The site on the competence protein TfoX, a bacterial protein, poses a mixed chemical problem. Methionine and leucine side chains offer a greasy surface, but arginines and lysines interrupt it, and the loops around it are rich in glycine and proline, with few side chains to grip. A binder has to cover the greasy part while answering the positive charge. The starting design was a minibinder of two helices joined by a short loop. All structures and outcomes below are a prediction model's view of the interface; none was measured in a laboratory.

Target sequence: MPSSESVLEYLKDQLSEVPDVRFRPMMGEYLLYVRGKLIGGLYDDMLLLKPTAGARSLLPDAPMEKPYGSSSGEGGRGGPEMLFVEDTDDRELLASVVLATADALPEPGKKPRNRKNIPQSNDLENPS
Starting binder: QRRRRSRRERRRLFRLLLLLYRLRKAVMELIMYTTDEQEAEKIIEYRDKQYEAIIEEIKREAAQ

Co-folded model of the target and the binder:
């Protein structure tokens, strides 16, 4: 189900103190970028964040939700779950959760990762 | 008249809605594993075009 513009505008206001917050429309929903990192989004009027230890520490009881994986499209298994931020009225807590999520994710553009082809040394292992 | 077109319209609309669902699911899965904004934007740009095409086809079906 599409997310409403009124929920979006409320979230933008609640996050107005967080630098570099961007909501990107996508297929009737919105992606949330913070400091160039995709940290979650607004899906079906739910603010869902990628799970991180920092965010979980701040919201120990937050439920987990799947954007398309629970009751509407897939069985309840195997898909990624996201942390559902139920209470968005506490501006300082909301900012802390969003920033903790961004802090835990890789920095954009600083270290492109291609780990499939780590150069192996041509050194011969001669344990003889 | 309306009876026959309604049944065919319902089947075609169902297939289009299923395509939308599959498209959104595929994009959400890819985005869950992508952190970099520039990489995410490349994935989304292609899928946005597919999404708009399906929406336009649904509008054409509803106008018949």
């Amino acid at each position: 189900m599409p997310s409403s513009e009124s929920v979006l505008e409320y979230l933008k206001d609640q996050l107005s103190e967080v630098p570099d917050v961007r909501f990107r429309p996508m297929m009737g929903e919105y992606l949330l970028y913070v400091r160039g990192k995709l940290i979650g989004g607004l899906y079906d009027d739910m603010l869902l964040l990628k799970p991180t230890a920092g965010a979980r520490s701040l919201l120990p009881d937050a439920p987990m939700e799947k954007p398309y994986g629970s009751s509407s499209g897939e069985g309840g298994r195997g898909g990624p779950e996201m942390l559902f931020v139920e209470d968005t009225d506490d501006r300082e807590l909301l900012a802390s959760v969003v920033l903790a999520t961004a802090d835990a994710l890789p920095e954009p553009g600083k270290k492109p990762r291609n780990r499939k082809n780590i150069p192996q040394s041509n050194d011969l292992e001669n344990p003889s | 008249q309306r009876r026959r077109r309604s049944r065919r319209e319902r089947r075609r609309l169902f297939r289009l809605l299923l395509l939308l669902y599959r498209l959104r699911k595929a994009v959400m899965e890819l985005i869950m594993y992508t952190t970099d904004e520039q990489e995410a934007e490349k994935i989304i740009e292609y899928r946005d075009k597919q999404y708009e095409a399906i929406i336009e086809e649904i509008k054409r079906e509803a106008a018949q």

In the starting model, the binder's first helix lay over target Met27, Pro67, Tyr68 and Met82. Its second helix set Glu37 and Glu41 against target Arg22 and Arg24, with Ile44 on the greasy patch of Met26 and Leu31.

## Ile44 and Arg47

Carrying I44L + R47K, the binder was predicted to bind like the running best, here the starting design. Both residues sit on helix 2. Leu44 kept all of Ile44's contacts, with target Arg24, Met26 and Leu31. Arg47 had no lasting contact, and Lys47 only grazed Met27. Each mutation preserved the character of the side chain, which probably explains the small effect. Neither was carried forward.

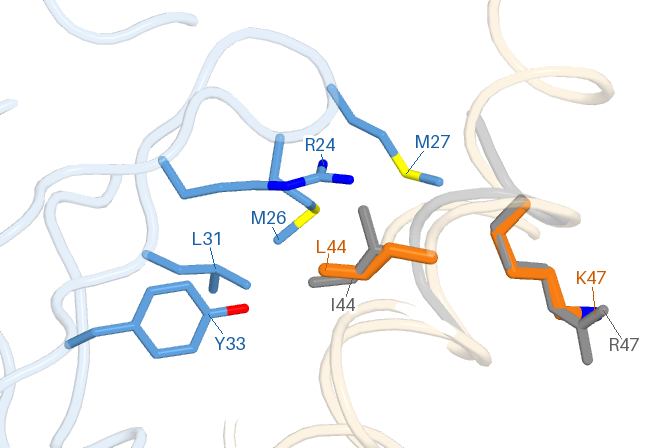
I44L + R47K beside target Arg24, Met26, Met27, Leu31 and Tyr33, with the old side chains gray, the new ones orange and the target's residues blue. Throughout, dashed lines are the polar contacts of just the one model drawn; the text follows the consensus of the predictions, so the two can differ.

## Tyr21, Tyr33 and Ala53

Under the Y21G + Y33D + A53R variant, interaction with the target was predicted to be strongly favoured. On helix 1, Tyr21 had lightly touched target Tyr68, Ser72 and Glu74; Gly21 made only slight contact with Ser71 and Ser72. Positions 33 and 53 had no lasting contact before or after. Elsewhere, binder Met32 gained contact with target Lys50. These small changes do not account for so large a gain, and the three mutations cannot be separated. All three were carried forward.

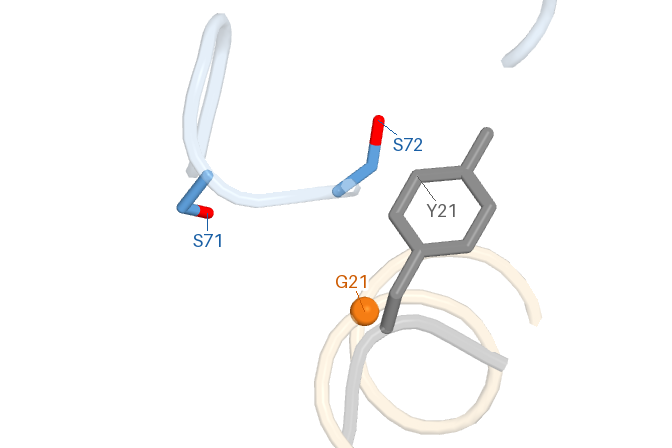
Y21G near target Ser71 and Ser72.

## Leu23, Ala40 and Glu41

Predicted effect on affinity, L23I + A40V + E41D: strongly detrimental. In the running best, Leu23 covered target Met27, Ala40 sat against Tyr33, and Glu41 formed a salt bridge with Arg24 and a hydrogen bond with Tyr33. The variant gave no reliable placement, so its new contacts could not be read. Valine is bulkier than alanine and may have crowded Tyr33, but any of the three mutations could be responsible. The running best stood.

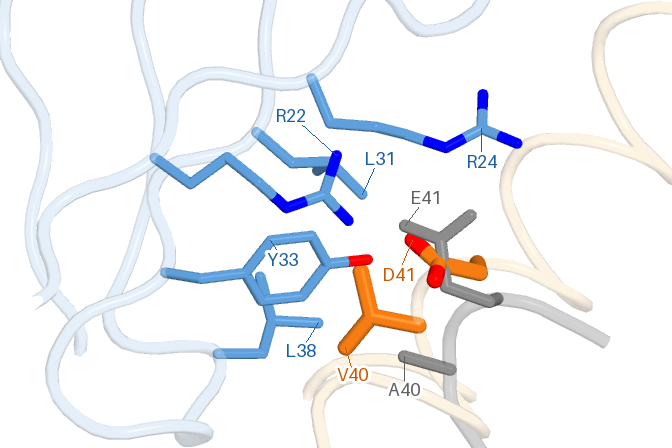
E41D + A40V in the region of target Arg22, Arg24, Leu31, Tyr33 and Leu38.

## Asp33 and Ala40

Carrying D33M + A40V, the binder was predicted to bind far worse than the running best. Asp33, at the end of helix 1, had no lasting target contact, whereas Ala40 lay against target Tyr33. Again the model could not place the variant dependably. A40V was common to this variant and the previous one, which makes added bulk at position 40 a suspect, though not a proven cause. Neither mutation was kept.

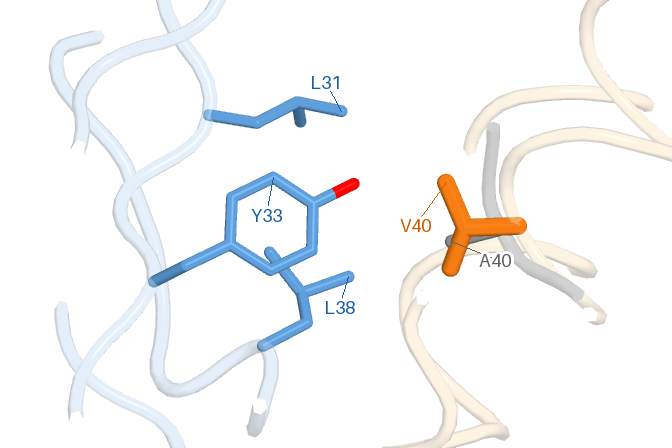
A40V near target Leu31, Tyr33 and Leu38.

## Arg24, Ile44 and Asp48

Under the R24M + I44V + D48N variant, interaction with the target was predicted to be disfavoured. Met24 kept contact with target Met27 but lost Tyr68 and a hydrogen bond to Ser71. Val44 lost Leu31, as might be expected of a shorter side chain. Asn48 still bonded to the backbone of Met27 and added Pro25 and Met26. The binder also shifted, costing Met28 its contacts with Pro67 and Pro80, and Ile31 its backbone hydrogen bond to Lys50. The mutations were dropped.

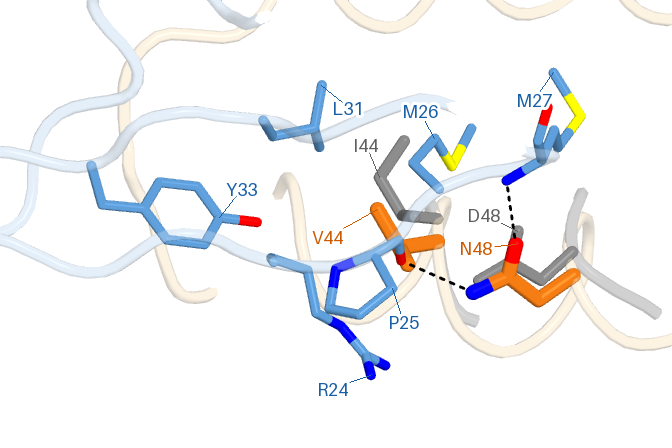
I44V + D48N around target Arg24, Pro25, Met26, Met27, Leu31 and Tyr33.

## Lys25 and Asp48

Predicted effect on affinity, K25E + D48L: strongly detrimental. On helix 1, Lys25 had rested on target Gly79; Glu25 instead formed a hydrogen bond with Ser72. On helix 2, the side chain of Asp48 had bonded to the backbone of Met27, while Leu48 merely lay against that residue. Leucine's side chain cannot form hydrogen bonds, which may be part of the cost, but the share due to K25E is unknown. The running best was unchanged.

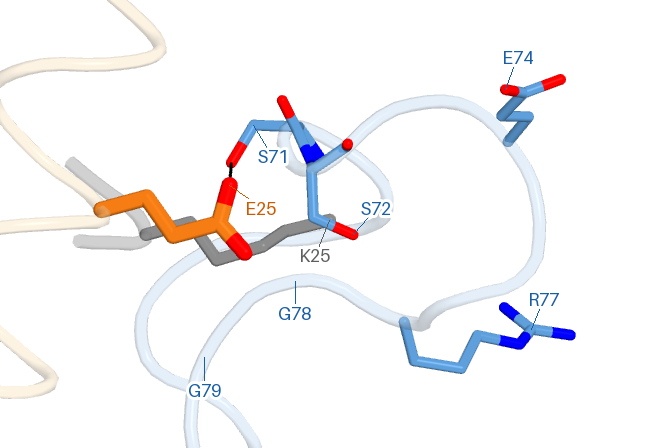
K25E among target Ser71, Ser72, Glu74, Arg77, Gly78 and Gly79.

## Asp36, Glu37 and Glu41

Carrying D36G + E37D + E41K, the binder was predicted to bind far worse than the running best. Asp36, in the loop, had touched target Gly36, Pro108 and Gly109 only lightly. Glu37 held a salt bridge with Arg22, contacts with Tyr33 and Gly36, and a backbone pairing with Gly36; Glu41 was paired with Arg24. The variant had no trustworthy placement. Lys41 would bring positive charge towards Arg24, a likely but unisolated source of trouble. None of the three was retained.

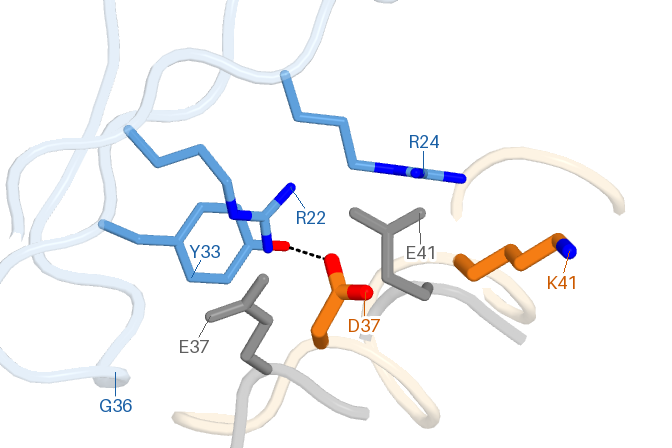
E37D + E41K facing target Arg22, Arg24, Tyr33 and Gly36.

## Asp36 and Glu37

Under the D36S + E37S variant, interaction with the target was predicted to be disfavoured. Ser36 reproduced the light contacts of Asp36. Ser37, however, kept no lasting contact, losing the salt bridge with target Arg22 along with Tyr33 and Gly36. Serine is small and uncharged, so it probably could not replace glutamate beside an arginine. The running best remained in place.

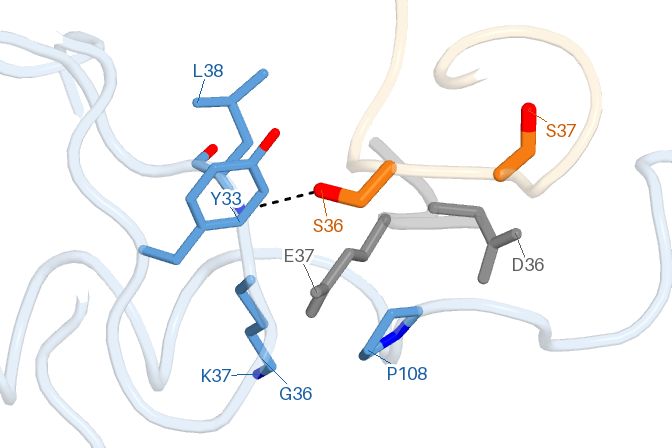
E37S + D36S near target Tyr33, Gly36, Lys37, Leu38 and Pro108.

## Arg24, Met28 and Ile31

Predicted effect on affinity, R24Y + M28F + I31V: strongly detrimental. All three positions lie on helix 1. Arg24 had contacted target Met27 and Tyr68 and bonded to Ser71; Met28 had nestled among Tyr43, Pro67, Tyr68 and Pro80; Ile31 had covered Leu38 and made a backbone hydrogen bond to Lys50. With no dependable placement for the variant, the contacts cannot show which mutation mattered. All were discarded.

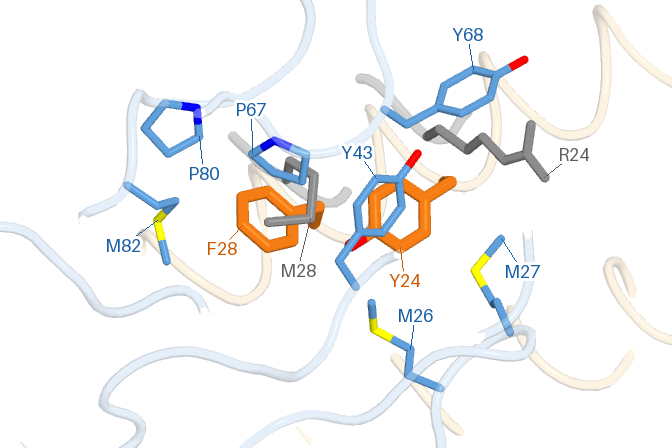
M28F + R24Y among target Met26, Met27, Tyr43, Pro67, Tyr68, Pro80 and Met82.

## Glu41 and Tyr51

Carrying E41D + Y51F, the binder was predicted to bind worse than the running best. Asp41 kept the salt bridge with target Arg24 and the hydrogen bond with Tyr33, and added a salt bridge with Arg22. It lost only the packing against Arg24. Phe51 stayed on Met27, as Tyr51 had. The listed contacts do not explain the decline. The variant was set aside.

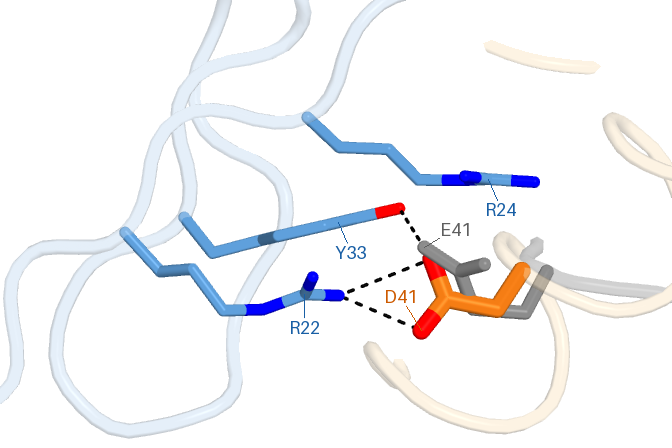
E41D beside target Arg22, Arg24 and Tyr33.

## Leu18 and Leu23

Under the L18R + L23Y variant, interaction with the target was predicted to be favoured. Leu18 had no lasting contact; Arg18 grazed target Glu74, whose negative charge suits it. Tyr23 covered Met27, as Leu23 had, but with an aromatic ring. Binder Val27 lost its contact with Met26. The charge match at position 18 may have helped, though the two mutations were never separated. Both joined the running best.

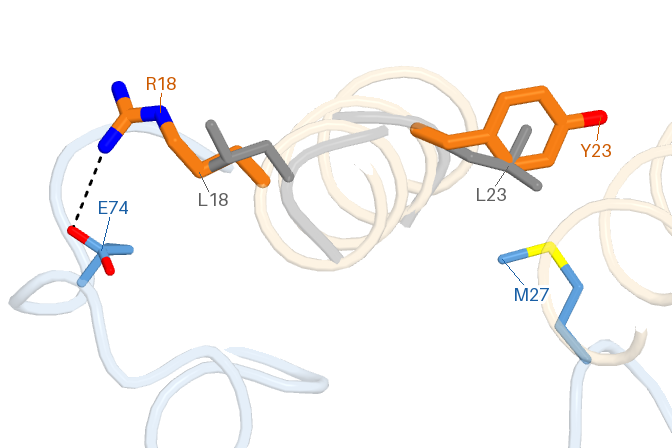
L23Y + L18R near target Met27 and Glu74.

## Arg24, Lys25 and Met32

Predicted effect on affinity, R24Q + K25E + M32A: strongly detrimental. Gln24 held on to target Met27 and Tyr68. Glu25 kept Gly78 but lost Gly79 and the hydrogen bond to the backbone of Arg77. Ala32 kept Pro80 but lost Lys50 and Met82, plausibly because it is much shorter than methionine. The binder shifted as well: Asp48 exchanged its bond to the Met27 backbone for a salt bridge with target Arg24, Thr35 reached Leu105, and Met28 left Pro80. No mutation was kept.

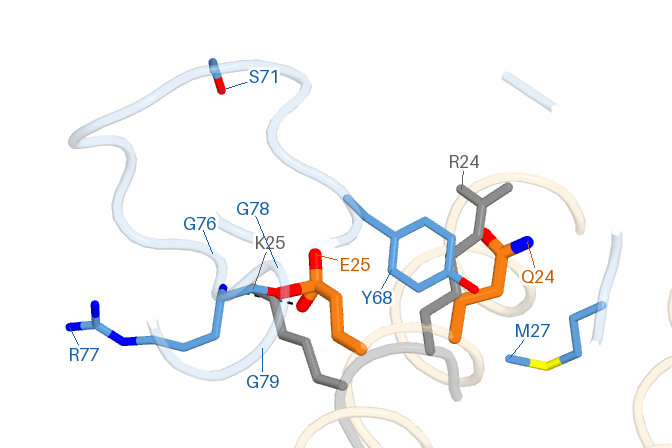
K25E + R24Q around target Met27, Tyr68, Ser71, Gly76, Arg77, Gly78 and Gly79.

## Leu17, Lys25 and Gln50

Carrying L17R + K25E + Q50I, the binder was predicted to bind worse than the running best. Arg17 only brushed target Gly75, and position 50 had no lasting contact before or after. Glu25 bonded to the backbones of Arg77 and Gly78, one more than Lys25 had managed, but lost Gly79. Binder Ile31 gained Met26. On balance the contacts do not explain the loss. The running best was retained.

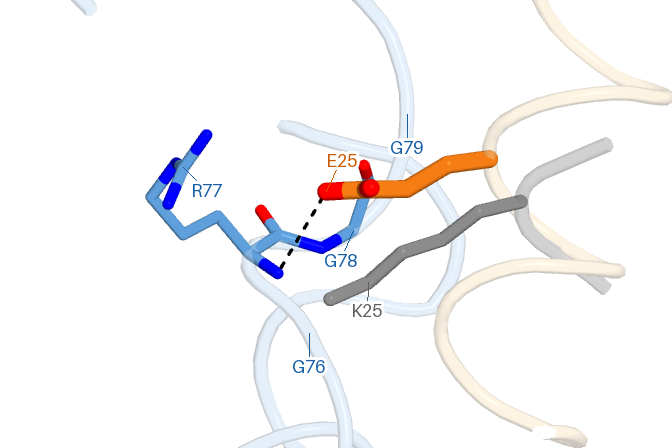
K25E near target Gly76, Arg77, Gly78 and Gly79.

## Ile31, Glu37 and Ile44

Under the I31V + E37P + I44A variant, interaction with the target was predicted to be strongly disfavoured. Val31 lost target Leu38 and the backbone hydrogen bond to Lys50. Pro37 kept Tyr33 and gained Pro108, but lost the salt bridge with Arg22 and the backbone pairing with Gly36. Ala44 retained only Met26. The binder shifted, and its Arg24 and Lys25 left Tyr68, Gly78 and Gly79. Proline has no charge to offer Arg22, a probable contributor among several. All three were rejected.

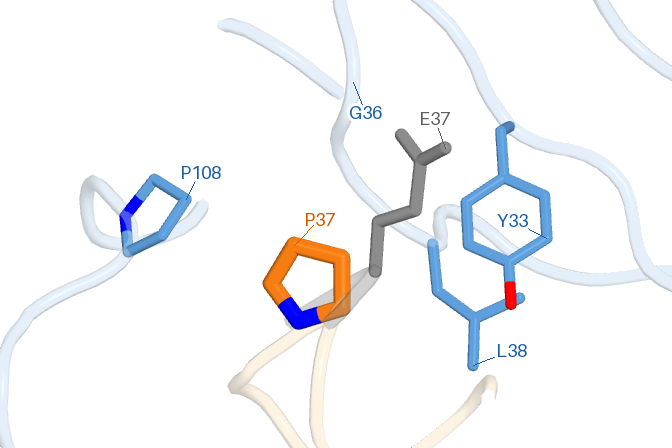
E37P beside target Tyr33, Gly36, Leu38 and Pro108.

## Arg24 and Glu29

Predicted effect on affinity, R24Q + E29Y: none expected. Gln24 kept target Met27 and Tyr68 and added a hydrogen bond to Ser71. Tyr29 stayed on Pro80, reached Gly79 and bonded to its backbone. These extra contacts brought no predicted gain, and nothing in them says why. The mutations were not carried forward.

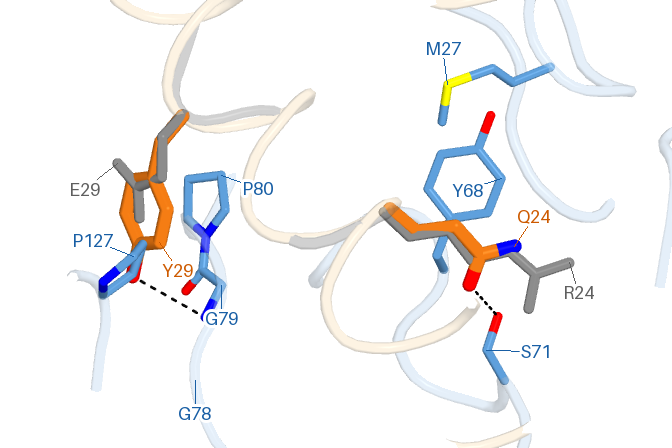
R24Q + E29Y near target Met27, Tyr68, Ser71, Gly78, Gly79, Pro80 and Pro127.

## Ile43 and Gln50

Carrying I43V + Q50I, the binder was predicted to bind like the running best. Neither position had a lasting target contact before or after, which fits the absence of an effect. Binder Ile31 lost contact with target Leu31, without visible consequence. The running best was left as it stood.

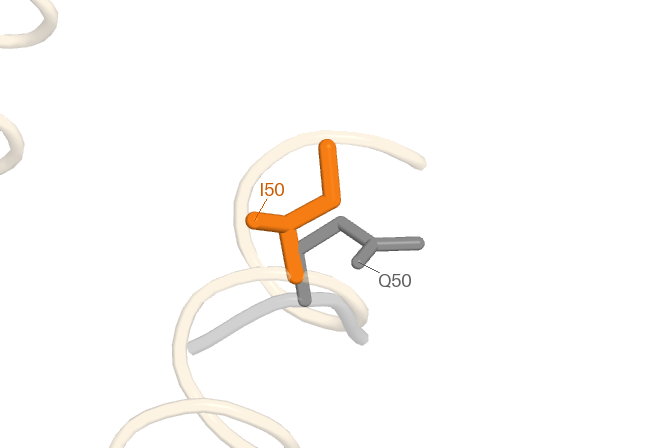
Q50I, with no target residue close enough to be drawn.

## The resulting design

The best design carried Y21G, Y33D, A53R, L18R and L23Y, and was predicted to bind far better than the start.

Final binder: QRRRRSRRERRRLFRLLRLLGRYRKAVMELIMDTTDEQEAEKIIEYRDKQYERIIEEIKREAAQ

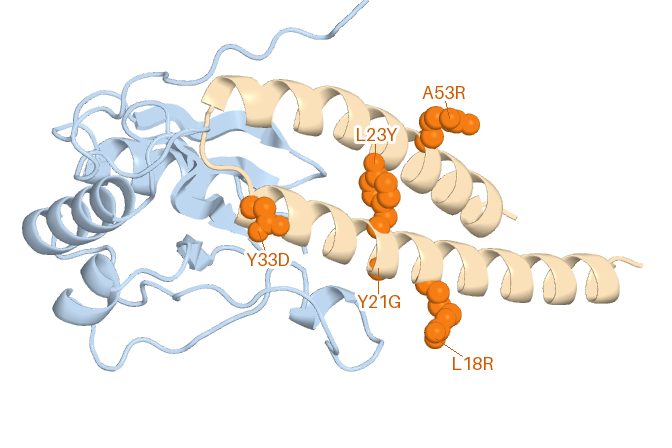
The whole final complex, target pale blue and binder pale orange, with the side chains that differ from the start as orange spheres.

## What the site asks of a binder

The predictions favoured acidic residues on helix 2 facing the target's arginines. Glu37, opposite Arg22, was the clearest case: aspartate, serine and proline there all appeared in weaker variants. Glu41, opposite Arg24, followed the same pattern with aspartate and lysine. At position 40, beside Tyr33, small alanine was favoured, since both variants with valine fell sharply. Position 48 kept aspartate; asparagine and leucine occurred only in losing combinations.

The greasy patch favoured full-sized aliphatic side chains. Leucine served as well as isoleucine at 44, whereas valine and alanine came with losses, as did valine at 31. Met28 and Met32 were best left alone, on the evidence of one combined variant each. Tyr23 over Met27 belonged to a favoured pair, and Lys25 by the glycine loop outperformed glutamate in three combinations. Position 24 tolerated glutamine in one pair.

Most of these lessons come from grouped mutations and remain provisional. The predictions advise against shortening the greasy contacts, removing or reversing the acidic charges, and adding bulk at position 40. They also caution against counting contacts: the largest gain came from mutations that barely met the target.